The starting design was a 66-residue minibinder that laid its fourth strand along a loop of its target, a barstar family protein from Cypionkella sp. Every structure and binding effect described here was predicted by computation, not measured.

Target sequence: MKTQADIQATRPAIQIEIKGASISSIAGFYREINRVFMAGEDWVLGDSLDALSDMLYGGYGVAAGGGAVVILWSDMAQSRAALGVEATRGWLLAKLNTPGKFDRVAVQAQLDALERGDGPSYFAIIESIFAEHPRFQIVQA

Starting binder sequence: QIINVKASIAFARPLAFVREYAKSVKLEEDEEYLVRVQDEDNPGKVFDYELRLHDGKLHIGPLGKR

Folding the sequences together gives this model.
């Protein structure tokens, strides 16, 4: 006979799929994130890395349950390519063109590092954000 | 457009407050709002959120360094 603690420890993880072939841009990534993680919500998560991090911290969407989540990321290589250096450059340039909203020195340094090959792509930043929340396990498919 | 709000948000996530606040006010379709929440219980703590109504759905996102 299992104890209450044993029963809770064996609860199955939630399994979801990110369809990587549908991600052709940063905007497309957030559309897929909203489709998969926010389906049960009556509002839309904003298109930013801070919003992604906030969602993975928990309390709403798929993360509301508090349990482990297995993410099957199909065609992940296609997502990585779509969110590569060119998309990242465009993102950073857009931030530089938004007066007063971002630290221009920090954004320029980030862009300079990207151009040298020393800075992370947008996809690499996404990966690091997921890694900060170990309850979410990405499985490349 | 900037909206400044002071709230006691102890034990609650600021996003939950912003979501409920957005339902209590009339937003113009496709207008961008910066909602700045100052936590009354933690002086110096300010949480910024981008808010927009689009096709009858509320779009909410925290605004941070990234």
């Amino acid at each position: 006979m299992k104890t209450q603690a044993d029963i809770q420890a064996t609860r199955p993880a939630i399994q979801i799929e990110i369809k990587g072939a549908s991600i052709s841009s940063i905007a497309g990534f957030y559309r897929e994130i909203n489709r998969v993680f926010m389906a049960g919500e009556d509002w839309v998560l904003g298109d930013s890395l801070d919003a992604l991090s906030d969602m993975l911290y928990g309390g709403y969407g798929v993360a509301a349950g508090g349990g482990a989540v297995v993410i099957l990321w199909s065609d992940m290589a296609q997502s990585r390519a779509a969110l590569g250096v060119e998309a990242t450059r465009g993102w950073l340039l857009a931030k530089l063109n938004t007066p007063g909203k971002f630290d221009r020195v920090a954004v320029q340094a980030q862009l300079d590092a990207l151009e040298r090959g020393d800075g992370p792509s947008y996809f690499a930043i996404i990966e690091s954000i997921f890694a900060e929340h170990p309850r979410f396990q990405i499985v490349q498919a | 457009q900037i909206i400044n709000v002071k709230a006691s948000i102890a034990f609650a996530r600021p996003l939950a407050f912003v979501r409920e606040y957005a339902k209590s006010v009339k937003l113009e379709e496709d207008e961008e709002y910066l909602v700045r929440v100052q936590d009354e219980d933690n002086p110096g703590k300010v949480f910024d959120y981008e808010l927009r109504l689009h096709d009858g759905k509320l779009h909410i996102g925290p605004l941070g360094k990234r």

Binder Leu58 and Ile60 paired their backbones with target Val44, and Ile60 also with target Gly46. The side chain of binder Ile60 lay against target Trp43, as did Leu15 and Arg19 from the binder's first helix. Salt bridges joined binder Arg13 to target Asp54, binder Arg19 to target Asp42, and binder Glu50 to target Lys101. The binder's tail hydrogen-bonded through its backbone to target Asp50 and ended in Arg66, which rested on target Leu49 and Ile129.

Each variant was made from, and compared with, the best design up to that point, called the baseline.

## Variant 1: L15R and R66N

The predicted outcome for L15R with R66N was a large loss of binding. No reliable pose emerged. Binder Leu15 had rested on target Trp43 and Tyr60, where a long, charged arginine may have fitted badly. Asparagine also lacked the reach and charge that had let binder Arg66 pair with target Glu132. Either edit could have been responsible, and neither was kept.

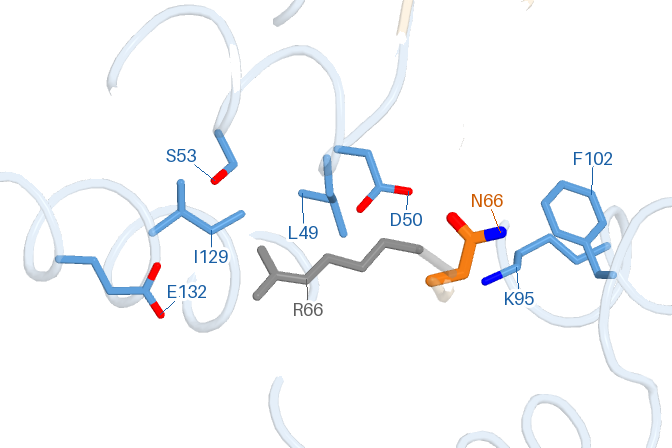
R66N is shown near target Leu49, Asp50, Ile129 and Glu132, with the old side chain gray, the new one orange and the target's residues blue. Each close-up shows one of several predicted models, with close polar atoms joined by dashes; some don't hold up in repeat predictions, and the text doesn't count them.

## Variant 2: E20K, Y21L and G64D

With E20K, Y21L and G64D, the binder's modelled hold on the target was essentially unchanged. Binder helix positions 20 and 21 made no lasting target contact before or after. In the tail, the new Asp64 hydrogen-bonded to target Trp91 and the backbone of target Leu49, but sat close to target Asp50. Repulsion between the two carboxylates may have cancelled the benefit. The starting design remained the baseline.

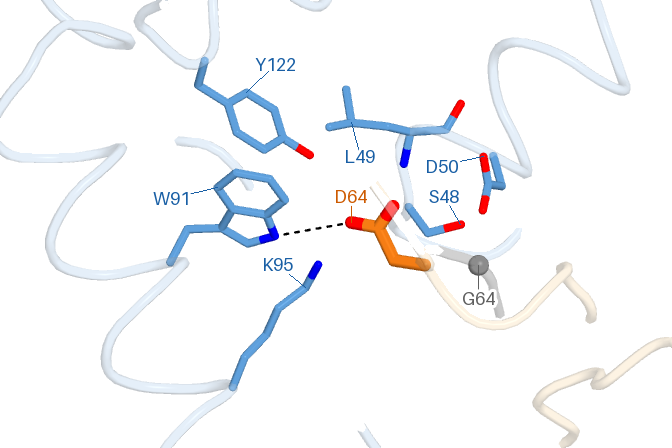
G64D is shown near target Leu49, Asp50 and Trp91, with the old binder laid onto the new pose.

## Variant 3: F11R and L58F

The variant with F11R and L58F was predicted to be a stronger binder than the baseline. Binder loop position 11 had no stable target contact in either form, and Phe58 simply kept the backbone pairing with target Val44. Binder Arg66 exchanged its salt bridge to target Glu132 for one to target Asp50, while the tail lost some hydrogen bonding. The contacts did not explain the gain. Both edits entered the baseline.

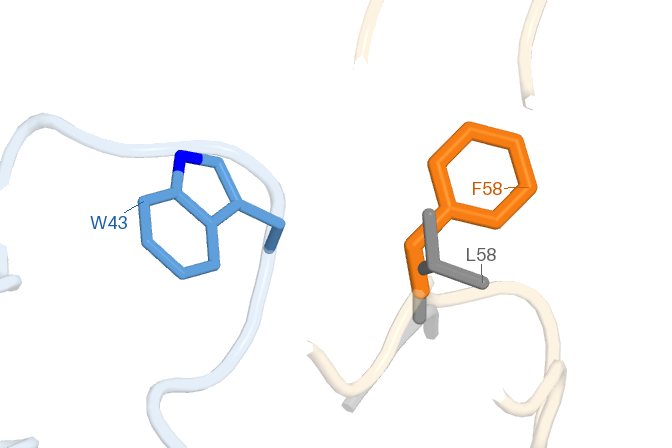
L58F is shown with target Trp43.

## Variant 4: I60V and R66Y

In the prediction, I60V with R66Y looked like a worse binder than the baseline. Binder Val60 preserved the strand pairing and still met target Trp43, though with one carbon fewer it may have packed less snugly. Binder Tyr66 gave up the salt bridge to target Asp50 and extended its packing to target Ile125. The two effects could not be separated, and the pair was dropped.

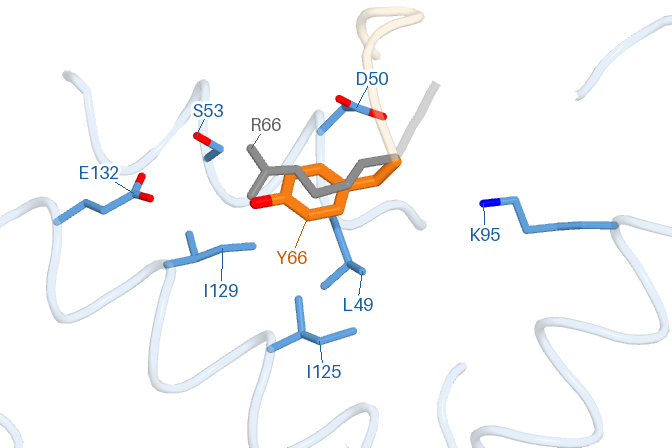
R66Y is shown among target Leu49, Asp50, Ile125 and Ile129.

## Variant 5: F58L, I60V and R66Y

The variant combining F58L, I60V and R66Y was expected to bind worse than the baseline. Binder Val60 and Tyr66 made the same contacts as in variant 4, and the restored Leu58 still paired with target Val44. The other two edits therefore fared poorly together with either residue at binder position 58. The baseline stood.

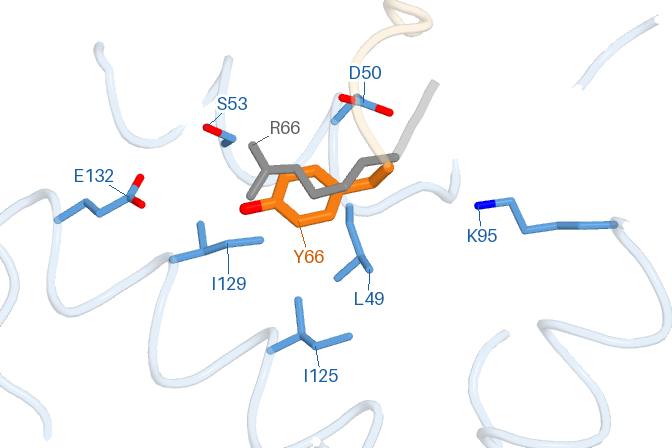
R66Y is shown beside target Leu49, Lys95, Ile125 and Ile129.

## Variant 6: L15F, Y49D and I60M

For L15F, Y49D and I60M, the computed result was a large loss, and the binder could not be placed with confidence. Two edits reshaped binder side chains that had lain on target Trp43, possibly crowding it. The third put a negative charge at binder position 49, whose tyrosine had grazed the acidic target Asp54. Any of these could have hurt, and all were discarded.

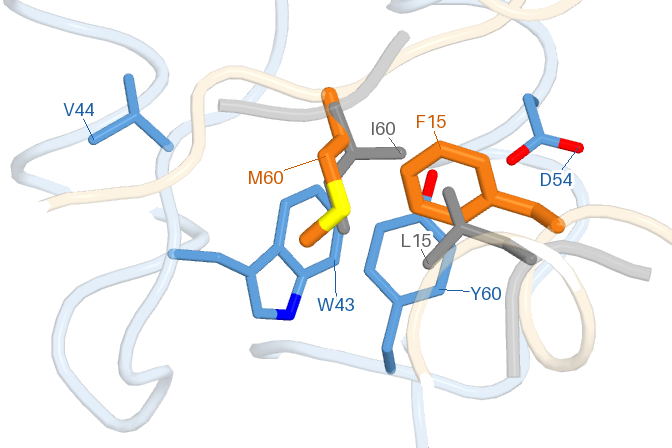
I60M and L15F are shown with target Trp43, Val44, Asp54 and Tyr60.

## Variant 7: L15R and F58L

With L15R and F58L, the predicted hold loosened sharply, leaving no dependable pose. Leucine at binder position 58 had allowed docking in both the starting design and variant 5, so L15R was the likely cause. The aromatic patch of target Trp43 and Tyr60 apparently suited a nonpolar side chain better than arginine. Neither edit was retained.

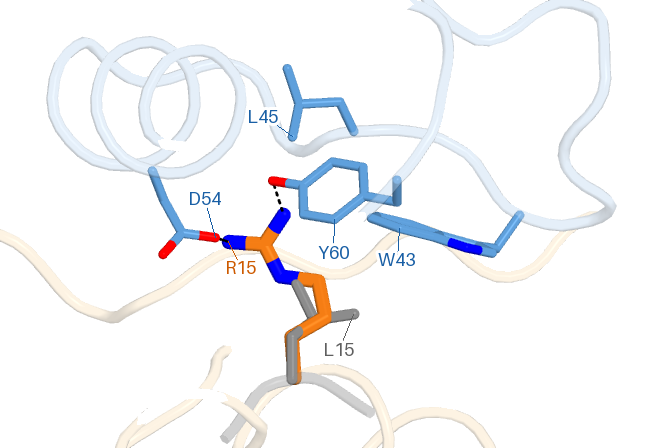
L15R is shown near target Trp43, Leu45, Asp54 and Tyr60.

## Variant 8: R19G, K57L and G64N

The R19G, K57L and G64N variant was little different from the baseline in predicted binding. Binder Gly19 lost the arginine's contacts with target Asp42 and Trp43, but binder Lys23, a helical turn away, took over the salt bridge and may have compensated. Binder Leu57 only brushed target Val44, Asn64 settled against target Ser48, and binder Arg13 let go of target Asp54. These edits were not carried forward.

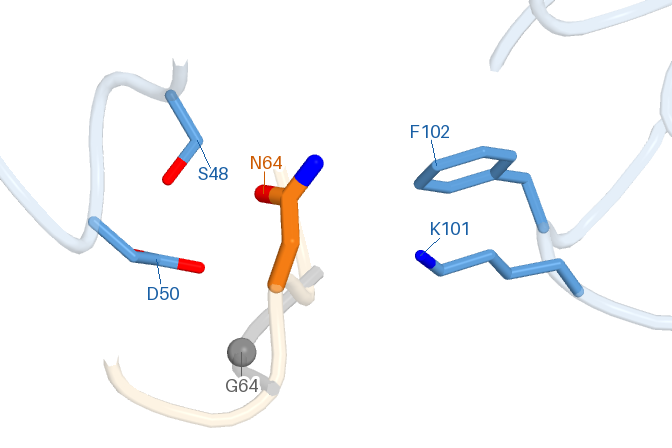
G64N is shown with target Ser48, Asp50, Lys101 and Phe102.

## Variant 9: K57V and P62A

The variant with K57V and P62A was predicted to bind worse. Binder Val57 reached target Trp43 as well as Val44. Binder Ala62 gained a backbone hydrogen bond to target Ser48 but lost the proline's packing against target Ala51 and Asp54. Meanwhile binder Arg13 lost its polar links to target Asp54 and Gly58. That may have contributed, although variant 8 had tolerated a similar loss. The baseline was kept.

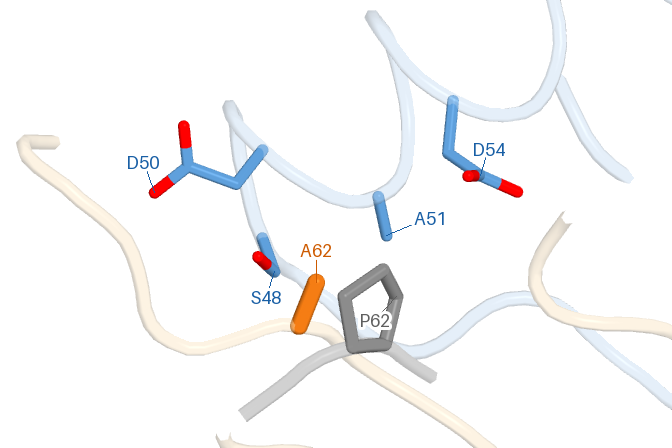
P62A is shown beside target Ser48, Asp50, Ala51 and Asp54.

## Variant 10: L15E, G64F and K65R

With L15E, G64F and K65R, the design was expected to bind far worse. Binder Glu15 still lay on target Trp43 and Tyr60, but brought its negative charge near target Asp54, a probable source of repulsion. Binder Phe64 leaned on target Asp50, while Arg65 lost the hydrogen bonds that the lysine had made with target Asp50 and Lys101. Helix and tail may both have suffered, and the edits were dropped.

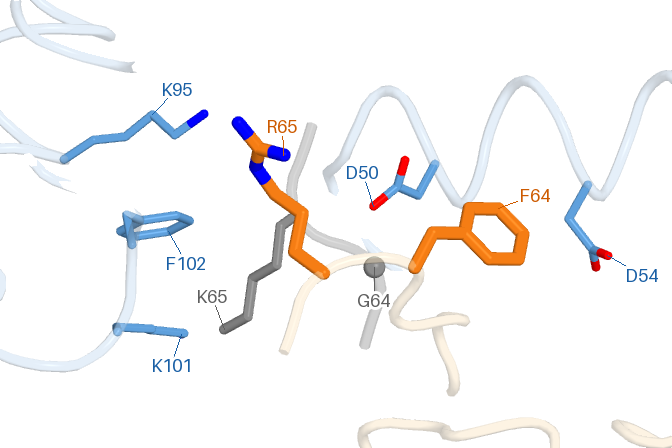
K65R and G64F are shown near target Asp50, Lys95, Lys101 and Phe102.

## Variant 11: R13E, F58L and R66D

The modelled outcome for R13E, F58L and R66D was a large loss, with no trustworthy pose. Binder Arg13 and Arg66 had formed salt bridges with target Asp54 and Asp50, respectively. Reversing both charges presumably turned attraction to this acidic helix into repulsion, though the share of each edit was unknown. None was kept.

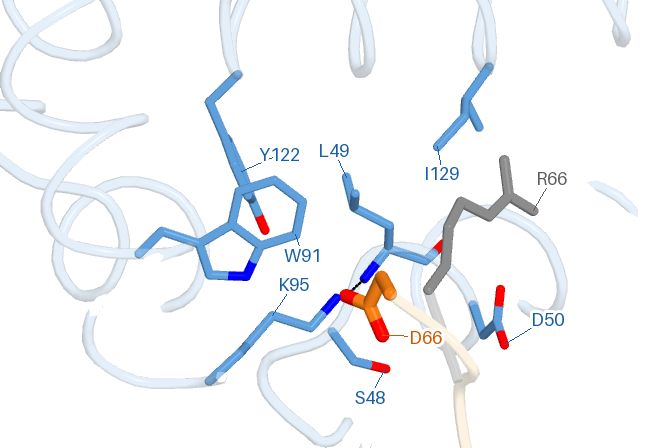
R66D is shown with target Leu49, Asp50, Lys95 and Ile129.

## Variant 12: E50Y, F58Y and R66Q

With E50Y, F58Y and R66Q, the computed hold loosened greatly, and the binder's position became uncertain. The edits removed the charges that had paired binder Glu50 with target Lys101 and binder Arg66 with target Asp50, and added a hydroxyl at binder position 58. Losing both salt bridges was a plausible but unconfirmed explanation. The baseline did not change.

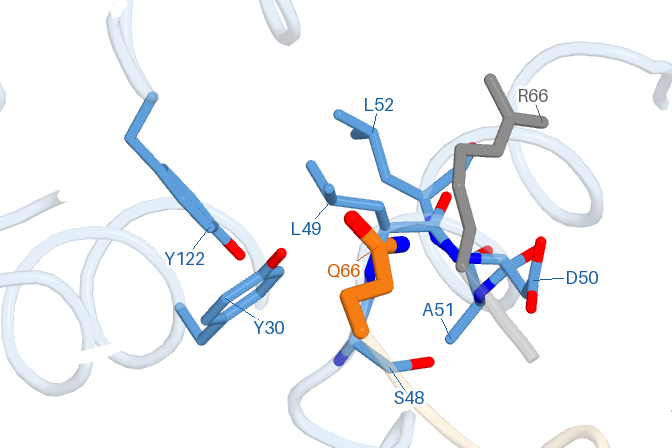
R66Q is shown near target Ser48, Leu49 and Asp50, with the variant laid onto the earlier design's pose.

## Variant 13: A16P and P62A

The A16P and P62A variant about matched the baseline in predicted binding. Binder Pro16 touched target Tyr60, which the alanine had not steadily done, while binder Leu15 traded that ring for target Ala51 and Asp54. Binder Ala62 made the same contacts as in variant 9. New packing from the helix may have balanced packing lost from the strand. The variant was not adopted.

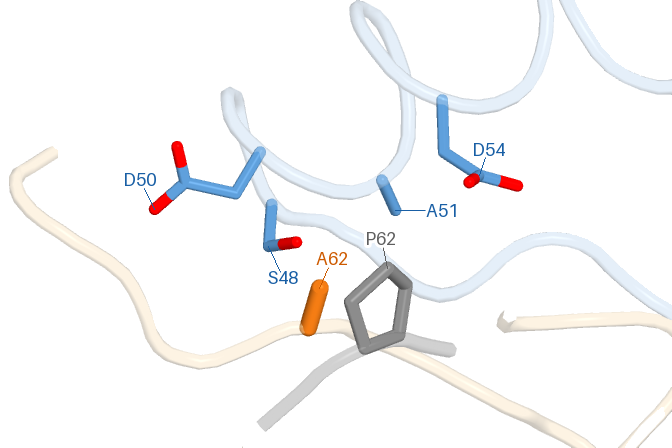
P62A is shown with target Ser48, Asp50, Ala51 and Asp54.

## Variant 14: R19I and G61S

As modelled, R19I with G61S looked like a worse binder than the baseline. Binder Ile19 stayed on target Trp43 but could not pair with target Asp42, which binder Lys23 again took up. Binder Ser61 hydrogen-bonded to target Ser48, and binder Arg66 lost its salt bridge to target Asp50. Since variant 8 had managed without Arg19, the cost may have come from the branched isoleucine or the added bulk at position 61. Both edits were dropped.

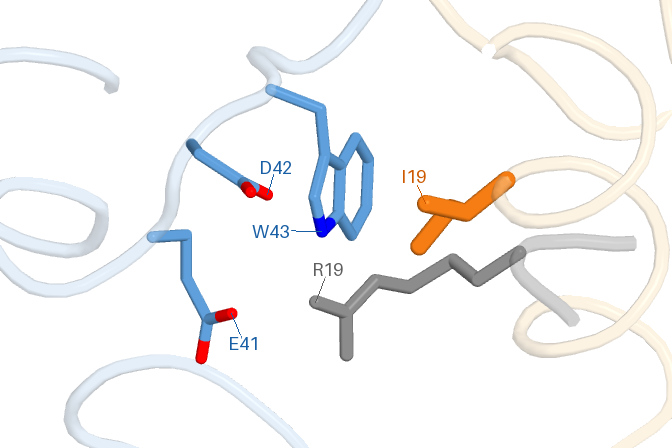
R19I is shown beside target Glu41, Asp42 and Trp43.

## Variant 15: R13T and I60N

The variant with R13T and I60N was predicted to bind far worse, and gave no convincing pose. Threonine could not reproduce the salt bridge from binder Arg13 to target Asp54. Asparagine put a polar amide where binder Ile60 had covered target Trp43, which may have unsettled the strand pairing too. The baseline stayed in place.

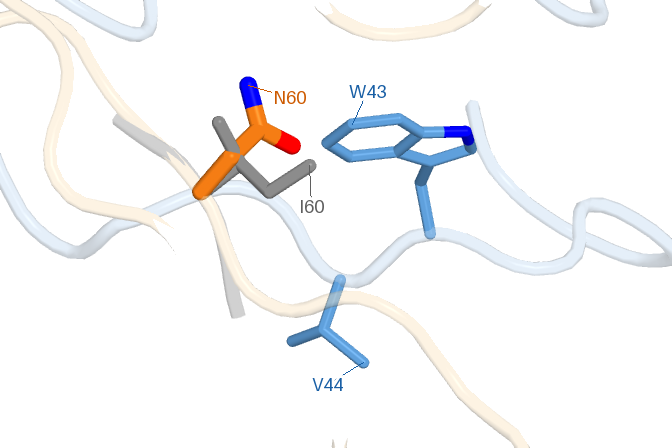
I60N is shown with target Trp43 and Val44.

## Variant 16: L15A, K57I and P62A

The predicted binding outcome for L15A, K57I and P62A was a gain. Binder Ala15 still reached target Trp43 and Tyr60, and binder Ile57 added nonpolar contact with target Trp43 while keeping Val44. Binder Ala62 packed only against target Asp54, which now accepted a hydrogen bond from binder Tyr49. The two smaller side chains may have let the surfaces settle together, but P62A had brought no gain with other partners, so credit belonged to the combination. All three edits joined the baseline.

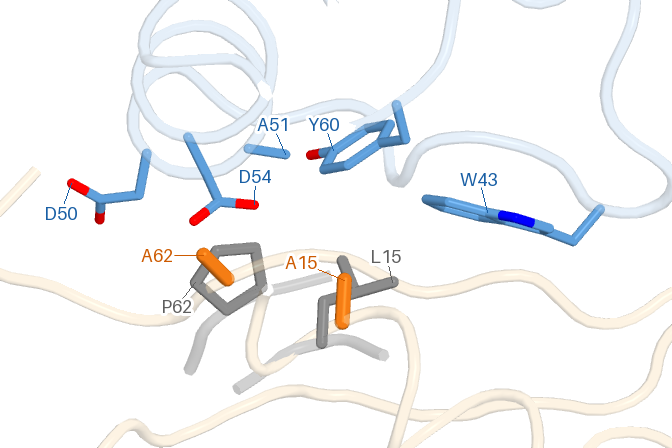
P62A and L15A are shown with target Trp43, Asp50, Asp54 and Tyr60.

## Variant 17: I57Y, I60Y and L63Y

With I57Y, I60Y and L63Y, the modelled hold became much looser, and no reliable pose remained. Binder Ile57 and Ile60 had both lain against target Trp43, whereas Leu63 had only skimmed target Asp50. Bulky rings beside the tryptophan may have pushed the strand too far away for backbone pairing. The edits were discarded.

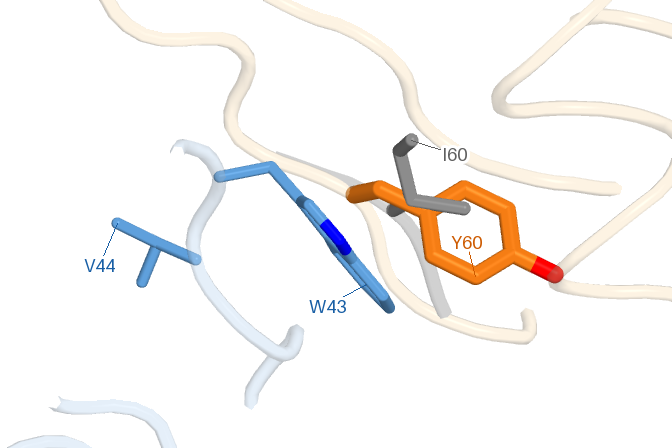
I60Y is shown beside target Trp43 and Val44.

## Variant 18: A16P and R66Y

The A16P and R66Y variant was computed to be a stronger binder than the baseline. Binder Pro16 added contact with target Tyr60, as prolines often do with aromatic rings. Binder Tyr66 lost the salt bridge that the arginine had made with target Glu132 in this baseline, but kept its backbone hydrogen bonds and covered target Ile125 alongside Leu49 and Ile129. Extra nonpolar packing plausibly outweighed the lost charge pair. Both edits had appeared earlier without a gain, suggesting that the accompanying edits mattered. Both were kept.

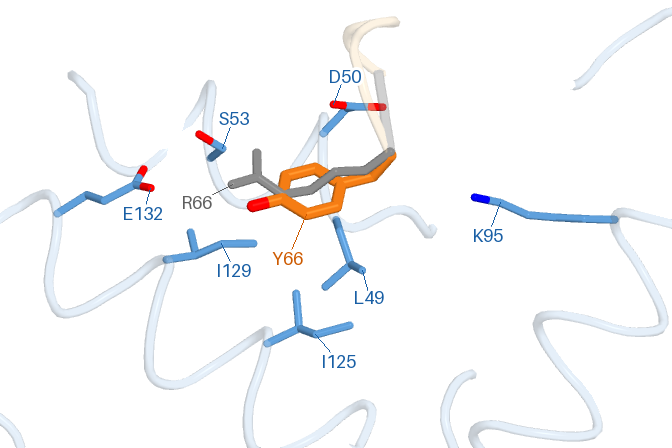
R66Y is shown among target Leu49, Asp50, Ile125, Ile129 and Glu132.

## The best design and what the target favored

Variant 18 was the best design overall, with predicted binding far better than at the start. It carried F11R, L15A, A16P, K57I, L58F, P62A and R66Y.

Final binder sequence: QIINVKASIARARPAPFVREYAKSVKLEEDEEYLVRVQDEDNPGKVFDYELRLHDGIFHIGALGKY

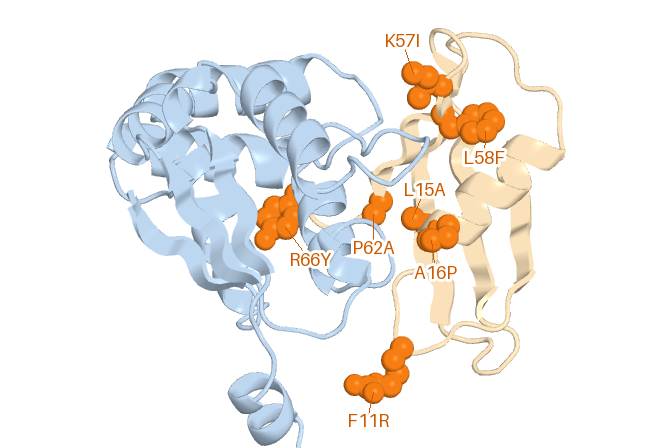
The whole final complex is shown with the target pale blue, the binder pale orange and the side chains that differ from the start as orange spheres.

The predictions favored a binder strand paired through positions 58 and 60 with target Val44 and Gly46, surrounded by compact nonpolar side chains. Isoleucines at binder positions 57 and 60 covered target Trp43, binder Ala15 and Pro16 met target Tyr60, and alanine served at binder position 62 in that setting. Every variant with a charged or aromatic residue at binder position 15, or a replacement for binder Ile60, fared worse, though each also carried other edits.

Around this core, the predictions favored complementary polar groups: binder Arg13 and Tyr49 for target Asp54, a positive helix residue for target Asp42, and binder Glu50 for target Lys101. The best tail offered its backbone to target Asp50 and Lys95, and a tyrosine at position 66 to target Leu49, Ile125 and Ile129. They argued against crowding target Trp43, removing several salt bridges at once, and placing uncompensated negative charge near target Asp50 or Asp54.